The starting design is an antibody Fv modelled against a bacterial RelE-family toxin from a toxin-antitoxin system, with loops from both chains resting on a patch of helices and the loops that connect them. The structures and binding outcomes described here all come from computation, and none has been measured.

Target sequence: MIQSFGDRETERLSAREPVPSLDPRIARVALRKLRQIDAACRLEDLRIPPGNRLELLRVDRAGQYSIRINDQWRICFKWGDAGPEGVEIVDYH

Starting Fv: VH: QVQLQESGPGLVKPSQTLSLTCSFSGFSEDDDDEVVGWIRQPSGKGLEWLAYIDVEDETLYNPSLKSRLTISKDTSKNQVSLKITSVTAADTAVYFCARLQKTYFKYWGQGTLVTVSS VL: DIQMTQSTSSLSASVGDRVTITCRASQRISDSLAWYQQKPGKAVKLLIYYASKLQSGVPSRFSGSGSGTDYTLTISSLQQEDFATYFCQQMLNARFTFGQGTKLEIK

The two are predicted to dock like this:
Amino acid sequence: MIQSFGDRETERLSAREPVPSLDPRIARVALRKLRQIDAACRLEDLRIPPGNRLELLRVDRAGQYSIRINDQWRICFKWGDAGPEGVEIVDYH
Amino acid sequence: QVQLQESGPGLVKPSQTLSLTCSFSGFSEDDDDEVVGWIRQPSGKGLEWLAYIDVEDETLYNPSLKSRLTISKDTSKNQVSLKITSVTAADTAVYFCARLQKTYFKYWGQGTLVTVSS
Amino acid sequence: DIQMTQSTSSLSASVGDRVTITCRASQRISDSLAWYQQKPGKAVKLLIYYASKLQSGVPSRFSGSGSGTDYTLTISSLQQEDFATYFCQQMLNARFTFGQGTKLEIK
């Protein structure tokens, strides 16, 4: 279960509130993946579906993980003792 | 109600390509991702996972077989297909399609026997 | 590569018996373990997931336990319909491997 969000827009999207700055197609995929993160019991759960491409991040976000929305967008988070923390939709180009 | 059914050729000659189709129905659009995979069981042996494919058409293959496997999906027909190239007698098995729920195969087809023989 | 070993290939028992089937992983698998039941002519059935969680619709006489490398499936009072082959399955790093199976036969 998601413990916290890294920004307000991700929190609003997770609550199914409008996020005008986000392309509706990206928002739909992001919401589906937020549900997967919220339902995960363990980090390894997020390796499936394989389209998540679960990755441990380096440098700027060392200690965080990401799952893929598309070639440009990802969802980044820390995996804390009680579950996912600082969950944030991020533009990776 | 989730249902899966395999369809295959029954008999395939060595060196040919084995083609299998999984037809599925009853999937919910709730919060489930549609991840469908293939598992086989050679006679008198255990189960061997082959491949799976998700709603975004991303795939994962068993590395020991990856060079010979292709999994694909036809969403309009609710079908997932598996091809195995250059078959030998070692590919004789019952082939199952199954749906993953997270990390477990929750729903299975009945299986279809494929025999590789001259 | 993780190998799953079910050291017993066949087990004979009577209705009412308590039966334990074991599964050993070649390395620790973080309780990412499932148990399946296979009967001839029928679809494979998921019994246990996360090593100990009972799948919906599975009788409470089935239970799973274990951690690390050693896992067990227990049937507390064997019923006629429980004669089948039982497989364990692990998932780690998005790869699946299965045990060779344990056939439970009527004595």
């Amino acid at each position: 279960m998601i413990q916290s969000f890294g920004d307000r827009e991700t929190e609003r999207l997770s609550a199914r509130e409008p996020v005008p700055s986000l392309d509706p197609r990206i928002a739909r995929v992001a919401l589906r993946k937020l549900r997967q993160i919220d339902a995960a019991c363990r980090l390894e759960d997020l390796r499936i579906p394989p389209g998540n491409r679960l990755e441990l991040l380096r440098v700027d976000r060392a200690g965080q993980y990401s799952i893929r929305i598309n070639d440009q967008w990802r969802i980044c988070f820390k995996w804390g003792d009680a579950g996912p923390e600082g969950v944030e939709i991020v533009d990776y180009h | 109600q989730v249902q899966l059914q395999e369809s295959g050729p029954g008999l395939v000659k060595p060196s040919q390509t084995l083609s299998l189709t999984c037809s599925f129905s009853g999937f919910s659009e709730d919060d489930d991702d549609e991840v469908v995979g293939w598992i086989r069981q050679p006679s008198g042996k255990g189960l061997e996972w082959l491949a799976y494919i998700d709603v975004e058409d991303e795939t994962l293959y068993n590395p020991s077989l990856k060079s010979r496997l292709t999994i694909s999906k036809d969403t309009s027909k609710n079908q997932v297909s598996l091809k195995i190239t250059s078959v030998t007698a070692a590919d004789t098995a019952v082939y199952f399609c199954a749906r993953l729920q997270k990390t477990y195969f929750k729903y299975w087809g009945q299986g279809t026997l494929v025999t590789v023989s001259s | 590569d993780i190998q799953m070993t079910q050291s017993t290939s066949s087990l004979s028992a009577s209705v009412g018996d308590r039966v334990t089937i074991t599964c050993r992983a070649s390395q620790r698998i973080s309780d990412s373990l499932a148990w399946y039941q296979q009967k001839p002519g029928k679809a494979v059935k998921l019994l246990i997931y996360y090593a100990s969680k009972l799948q919906s619709g599975v009788p409470s006489r089935f239970s799973g336990s274990g951690s690390g490398t050693d896992y067990t499936l227990t049937i507390s009072s064997l019923q006629q319909e429980d004669f089948a082959t039982y497989f364990c399955q692990q998932m780690l790093n998005a790869r699946f491997t299965f045990g060779q199976g344990t056939k439970l036969e009527i004595k």

Heavy and light chain residues carry the prefixes H: and L:, and target residues have none. Numbering runs sequentially along each chain, without an antibody scheme.

In the middle of the site, H:V35, H:Y52, H:L100, L:M91 and L:F96 gather around the nonpolar stretch I48, P49 and P50. H:D54 lies against both prolines and hydrogen bonds to the G51 backbone. The heavy chain also meets several basic residues, with H:D33 pairing with R32, H:E56 with R32 and K33, and H:E58 with R53. The light chain covers C41, R42, E44, D45 and R47. Each round is compared with the best design so far, called the reference.

Round 1 makes the mutation H:E58Y in CDR-H2, a predicted loss. The glutamate rests on P50 and G51 while pairing with R53, but with tyrosine the complex cannot be modelled reliably. The bulky ring may fit poorly here. The starting design remains the reference.

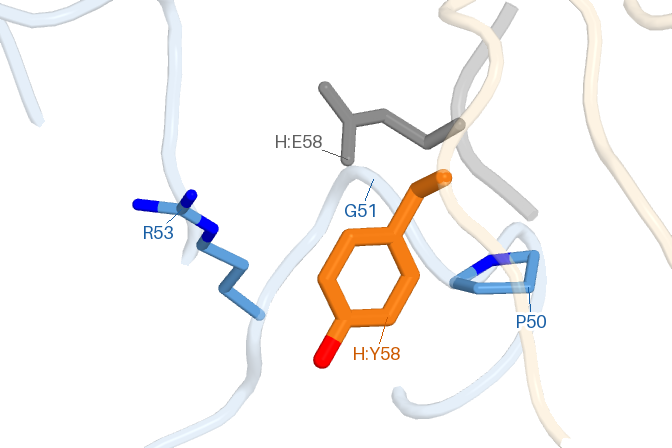
H:E58Y beside P50, G51 and R53, with the old side chain in gray, the new one in orange and target residues in blue. These views use one predicted model apiece and draw its polar contacts as dashes; the text goes by what most predictions agree on, which may be fewer bonds.

In round 2, L:A94G in CDR-L3 is predicted to boost binding and is carried forward. The alanine packs against R47, which glycine only grazes, while a salt bridge appears between L:D31 and R42. Removing the methyl group may let the light chain settle differently.

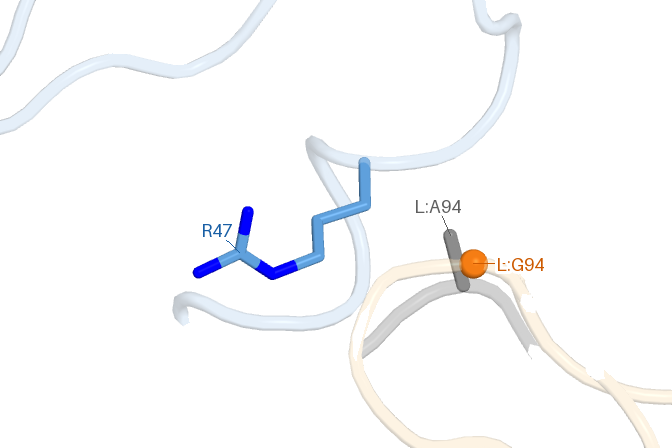
L:A94G next to R47.

Round 3 combines H:E56W with H:K102N, and the calculation strongly disfavors the pair. Tryptophan gives up the salt bridges to R32 and K33 and lies against G51, R68 and N70 instead. In CDR-H3, asparagine loses the lysine's hydrogen bond to the A39 backbone, and CDR-H1 also loses packing on R32, Q36 and I48. The new aromatic contacts apparently cannot repay these losses, though each mutation's share is unknown.

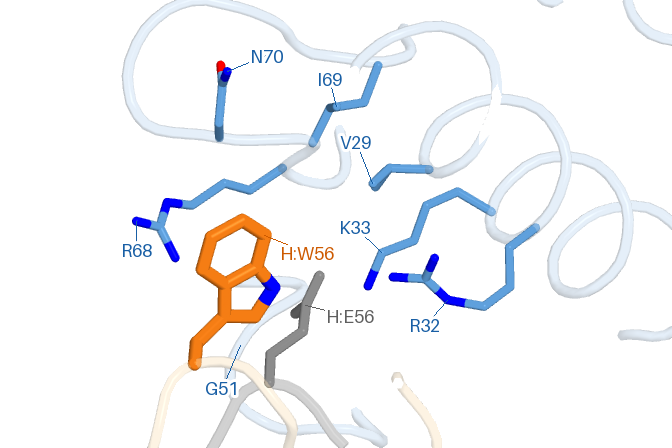
H:E56W among R32, K33, G51, R68 and N70.

H:E58D and L:G94D, in round 4, give a large predicted loss. One shortens the side chain that reaches R53, and the other puts a carboxylate where glycine skirts R47. An acid near an arginine sounds attractive, but no dependable arrangement emerges to show what either aspartate does.

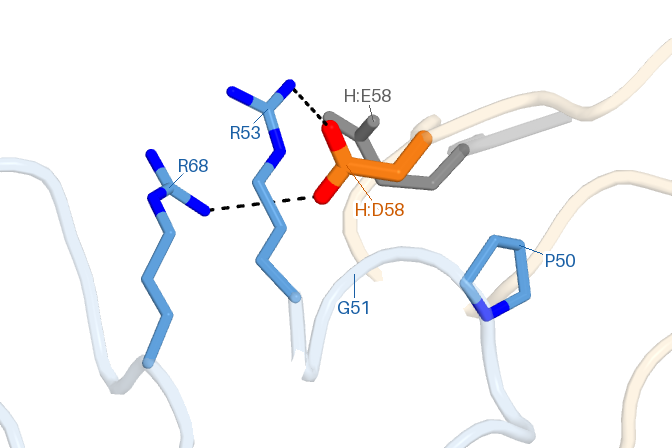
H:E58D with P50, G51, R53 and R68.

Round 5 tries L:N93D, which is predicted to be damaging. The asparagine brushes E44 and R47, whereas aspartate brushes only R47. The L:D31 salt bridge to R42 and the packing of H:V35 on I48 both disappear. Repulsion from E44 could be shifting the Fv.

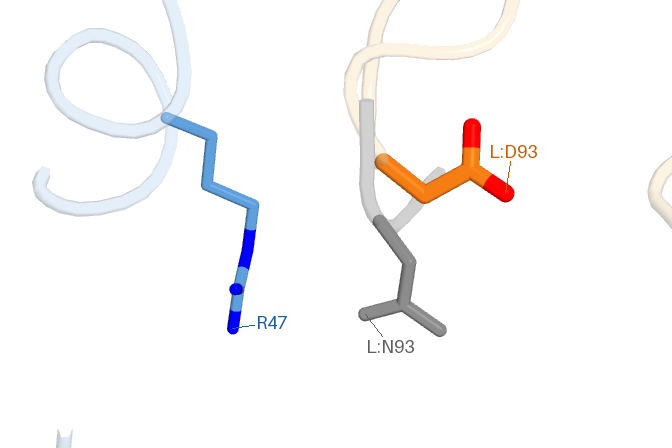
L:N93D near R47.

Round 6 brings H:D33N together with L:D31G for a predicted gain, and both join the reference. In CDR-H1, asparagine keeps the hydrogen bond and packing with Q36 and adds packing on R32. In CDR-L1, glycine surrenders the R42 salt bridge. Neither mutation can take the credit alone, but an amide seems sufficient for Q36, and that salt bridge appears dispensable.

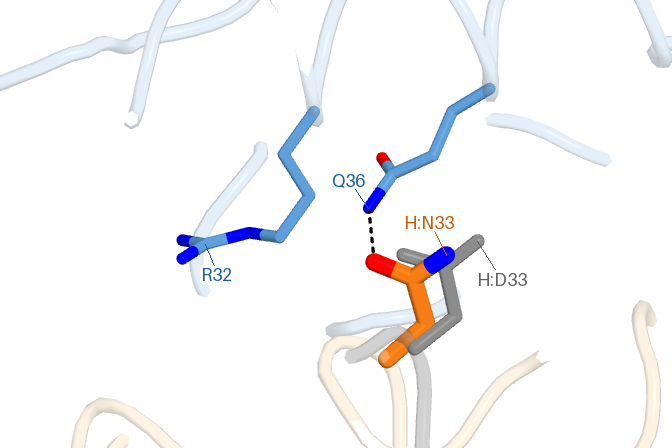
H:D33N alongside R32 and Q36.

H:K102I, in round 7, is predicted to diminish binding. Isoleucine packs against D45 but has no side-chain donor for the A39 backbone. H:N33 also loses its hold on Q36, and H:D32 its packing on R32, suggesting that the lysine helps seat the heavy chain along this helix.

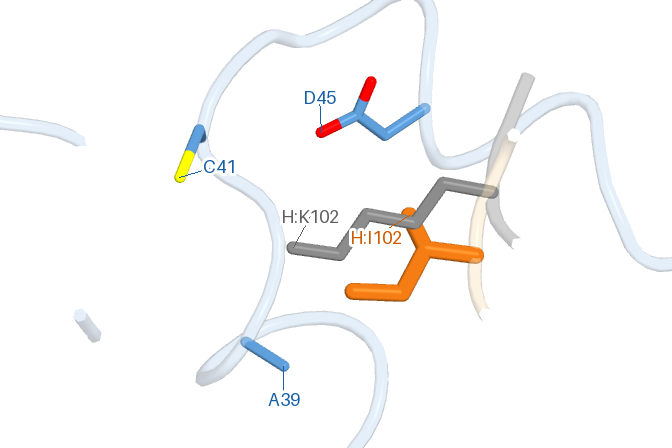
H:K102I with A39, C41 and D45.

Round 8 pairs H:V36Y with L:N93D and is disfavored by the calculation. Neither residue at H:36 makes a lasting target contact, and L:93 loses its faint contacts with E44 and R47. L:L92 gains packing on E44, but H:V35 leaves I48 and H:K102 loses its bond to A39. The effect looks indirect, and since L:N93D was already disfavored alone, it says little about the tyrosine.

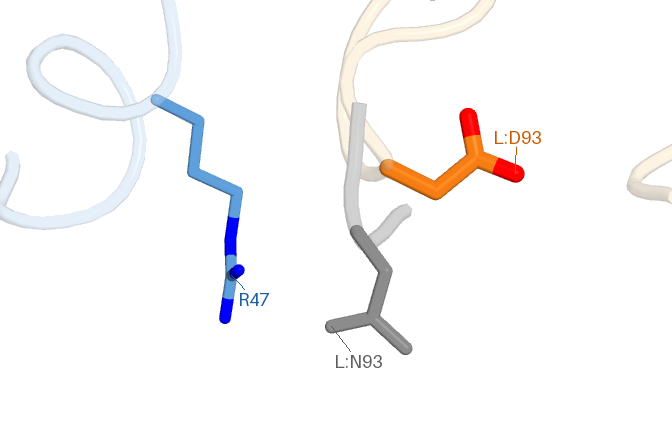
L:N93D and the target's R47.

In round 9, L:G94K with L:F96Y is predicted to be severely damaging. The original residues only graze R47 and I48, respectively, yet the variant has no trustworthy placement. CDR-L3 may have little room for larger, more polar side chains, although the contacts do not establish this.

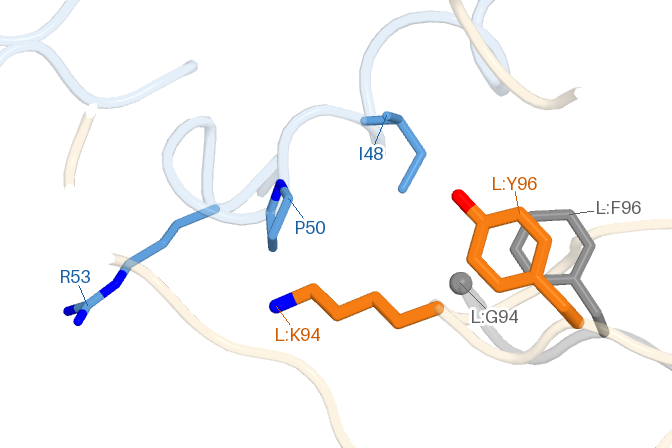
L:G94K and L:F96Y with I48, P50 and R53.

Round 10 introduces H:D54L and H:L100Y, a large predicted loss. Leucine cannot reproduce the aspartate's hydrogen bond to G51, and tyrosine puts a bigger, partly polar group where H:L100 meets I48. Either could matter, but the modelled complex is too uncertain to tell.

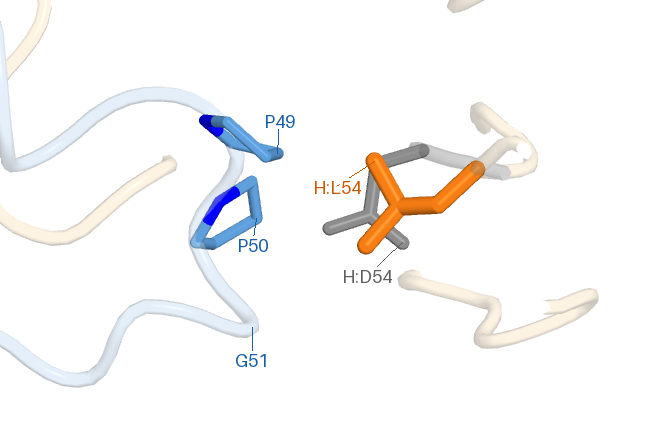
H:D54L beside P49, P50 and G51.

Round 11 combines H:D32E with H:E58V, which is predicted to be advantageous, and this becomes the reference. Longer by one methylene, H:E32 still packs on R32 and now forms a salt bridge with R35. H:V58 lets go of R53 but stays against P50 and G51, a surface that plausibly suits a compact nonpolar group. The two contributions cannot be separated here.

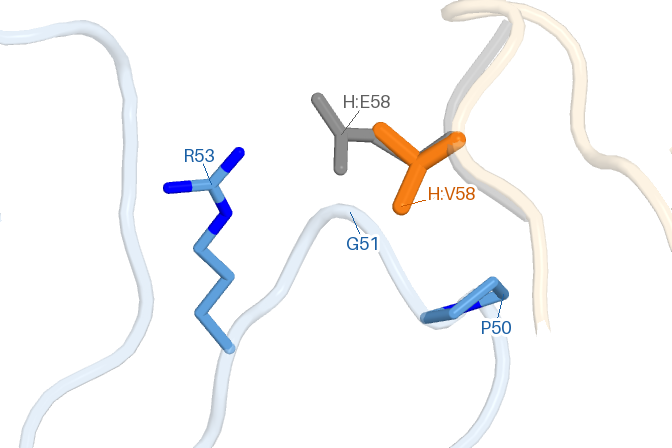
H:E58V next to P50, G51 and R53.

H:D54M, alone in round 12, is predicted to diminish binding sharply. Where aspartate packs on P49 and P50 and bonds to the G51 backbone, methionine leaves the Fv without a well-defined position. Hydrophobic character apparently cannot substitute for that short polar contact, even beside prolines.

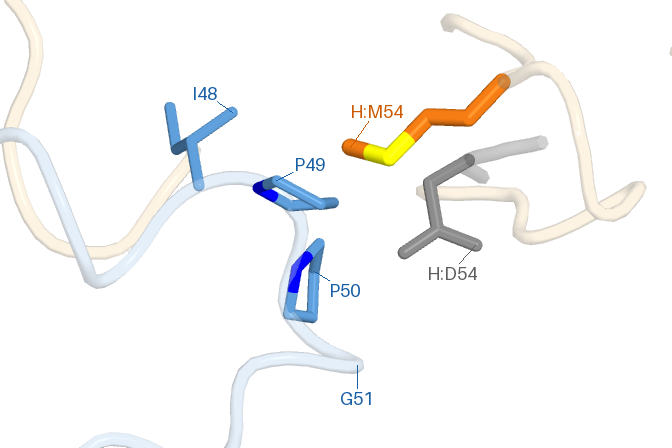
H:D54M with I48, P49, P50 and G51.

Round 13 makes the reversion L:G31D along with L:S32N, and the result is a predicted loss. Both old residues only skim R42. Now L:D31 makes a backbone hydrogen bond to it and L:N32 packs on E44. Elsewhere, H:K102 pairs with D45 and the L:N93 backbone bonds to E44, but L:M91 comes off I48. Losing that central packing may outweigh the added polar contacts.

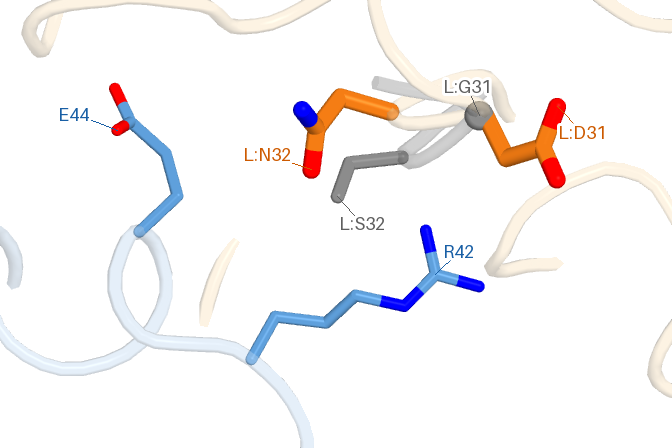
L:S32N and L:G31D near R42 and E44.

In round 14, the reversion H:V58E plus H:T103I is disfavored by the calculation. Glutamate recovers the R53 salt bridge, isoleucine packs on D45 and I48 where threonine hardly met E44 and D45, and the L:G31 backbone bonds to R42. These contacts do not explain the outcome.

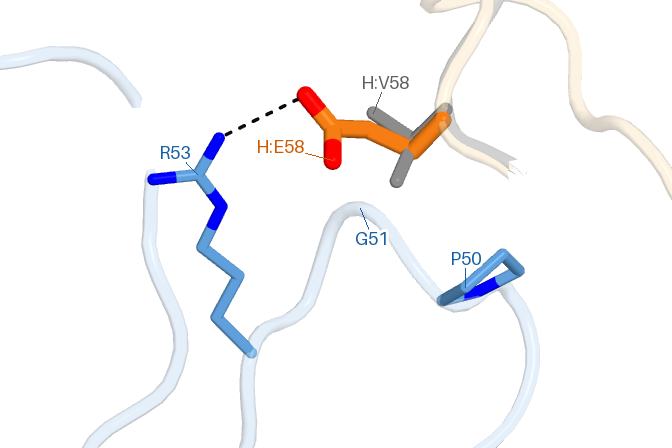
H:V58E with P50, G51 and R53.

Round 15 tests H:D54I and returns a large predicted loss. No reliable binding mode is found. Like leucine and methionine, isoleucine lacks the carboxylate that bonds to G51, which supports the inference that this contact anchors CDR-H2.

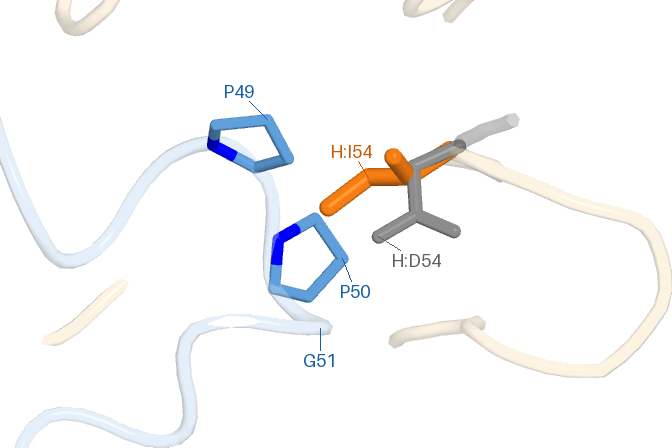
H:D54I, laid onto the earlier design's pose, beside P49, P50 and G51.

H:E32R, in round 16, is predicted to be damaging. Arginine still packs against the target's R32, but the R35 salt bridge goes, and H:N33 loses its hydrogen bond and packing with R32. A positive charge probably sits badly against this basic helix face.

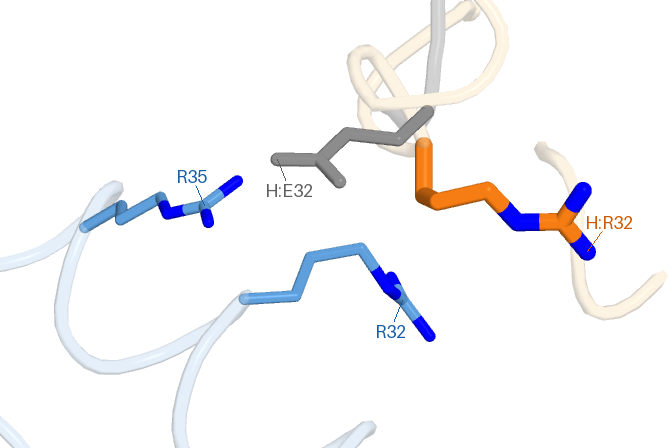
H:E32R with the target's R32 and R35.

Round 17 joins H:V35F to H:Y52F, a combination strongly disfavored by the calculation. In the reference, valine covers I48 and P49 while tyrosine covers I48 and P50. The variant cannot be placed with any certainty, so crowding at H:35 and the missing hydroxyl at H:52 both remain possible causes.

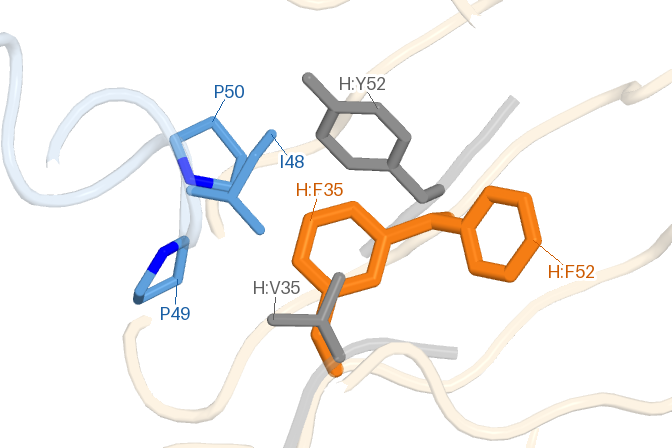
H:V35F and H:Y52F around I48, P49 and P50.

In round 18, L:S32R with L:Y50D is predicted to diminish binding greatly. Aspartate gains a salt bridge to R42 but forfeits the tyrosine's packing on C41, R42 and D45 and its hydrogen bond to D45. Arginine packs on R42 and E44, where serine made only glancing contact with R42, but brings like charges together. H:V35 also slips off I48. Lost aromatic coverage and repulsion may both contribute.

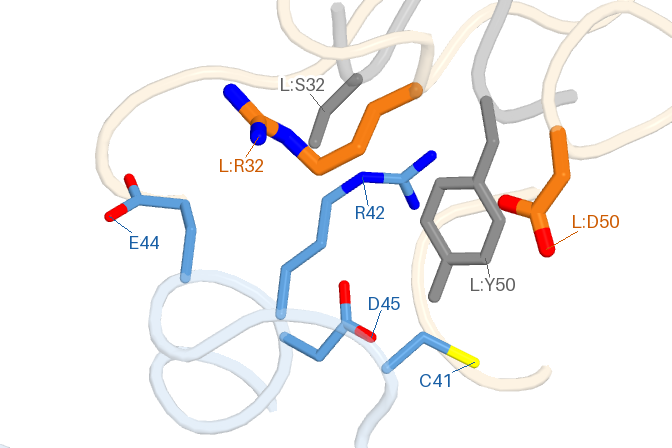
L:Y50D and L:S32R among C41, R42, E44 and D45.

The best design overall is the reference from round 11, carrying H:D32E, H:D33N, H:E58V, L:D31G and L:A94G. It represents a large predicted gain over the start, and its interface is modelled with confidence.

Final Fv: VH: QVQLQESGPGLVKPSQTLSLTCSFSGFSEDDENEVVGWIRQPSGKGLEWLAYIDVEDVTLYNPSLKSRLTISKDTSKNQVSLKITSVTAADTAVYFCARLQKTYFKYWGQGTLVTVSS VL: DIQMTQSTSSLSASVGDRVTITCRASQRISGSLAWYQQKPGKAVKLLIYYASKLQSGVPSRFSGSGSGTDYTLTISSLQQEDFATYFCQQMLNGRFTFGQGTKLEIK

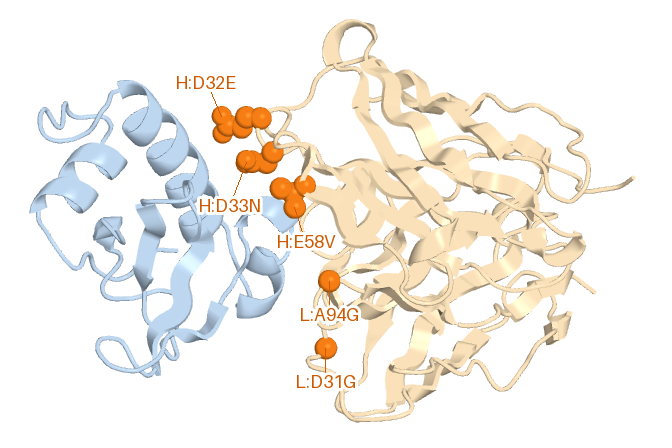
The whole final complex, with the target in pale blue, the binder in pale orange and side chains that differ from the start as orange spheres.

For this target, the predictions favor a close nonpolar fit around I48, P49 and P50, supplied by H:V35, H:Y52, H:V58, H:L100 and L:M91, with a short hydrogen-bond acceptor, H:D54, at the G51 backbone. Along the basic helix, they favor glutamates at H:32 and H:56 to reach R35, R32 and K33, and a neutral amide at H:33 to bond with R32 and Q36. They also favor keeping the long donor H:K102 for the A39 backbone and the ring and hydroxyl of L:Y50 across C41, R42 and D45. Glycine is preferred at L:94 and is compatible with a predicted gain at L:31. Several of these preferences rest on paired mutations or on contacts alone.

The calculations argue against hydrophobic replacements for H:D54 or H:K102, a positive charge at H:32, an acid at L:93 and tyrosine at H:58. Pairs that put new aromatic bulk at H:35, H:56 or H:100 are also disfavored. Extra salt bridges are no assurance of a predicted gain, particularly when packing on I48 is lost along the way.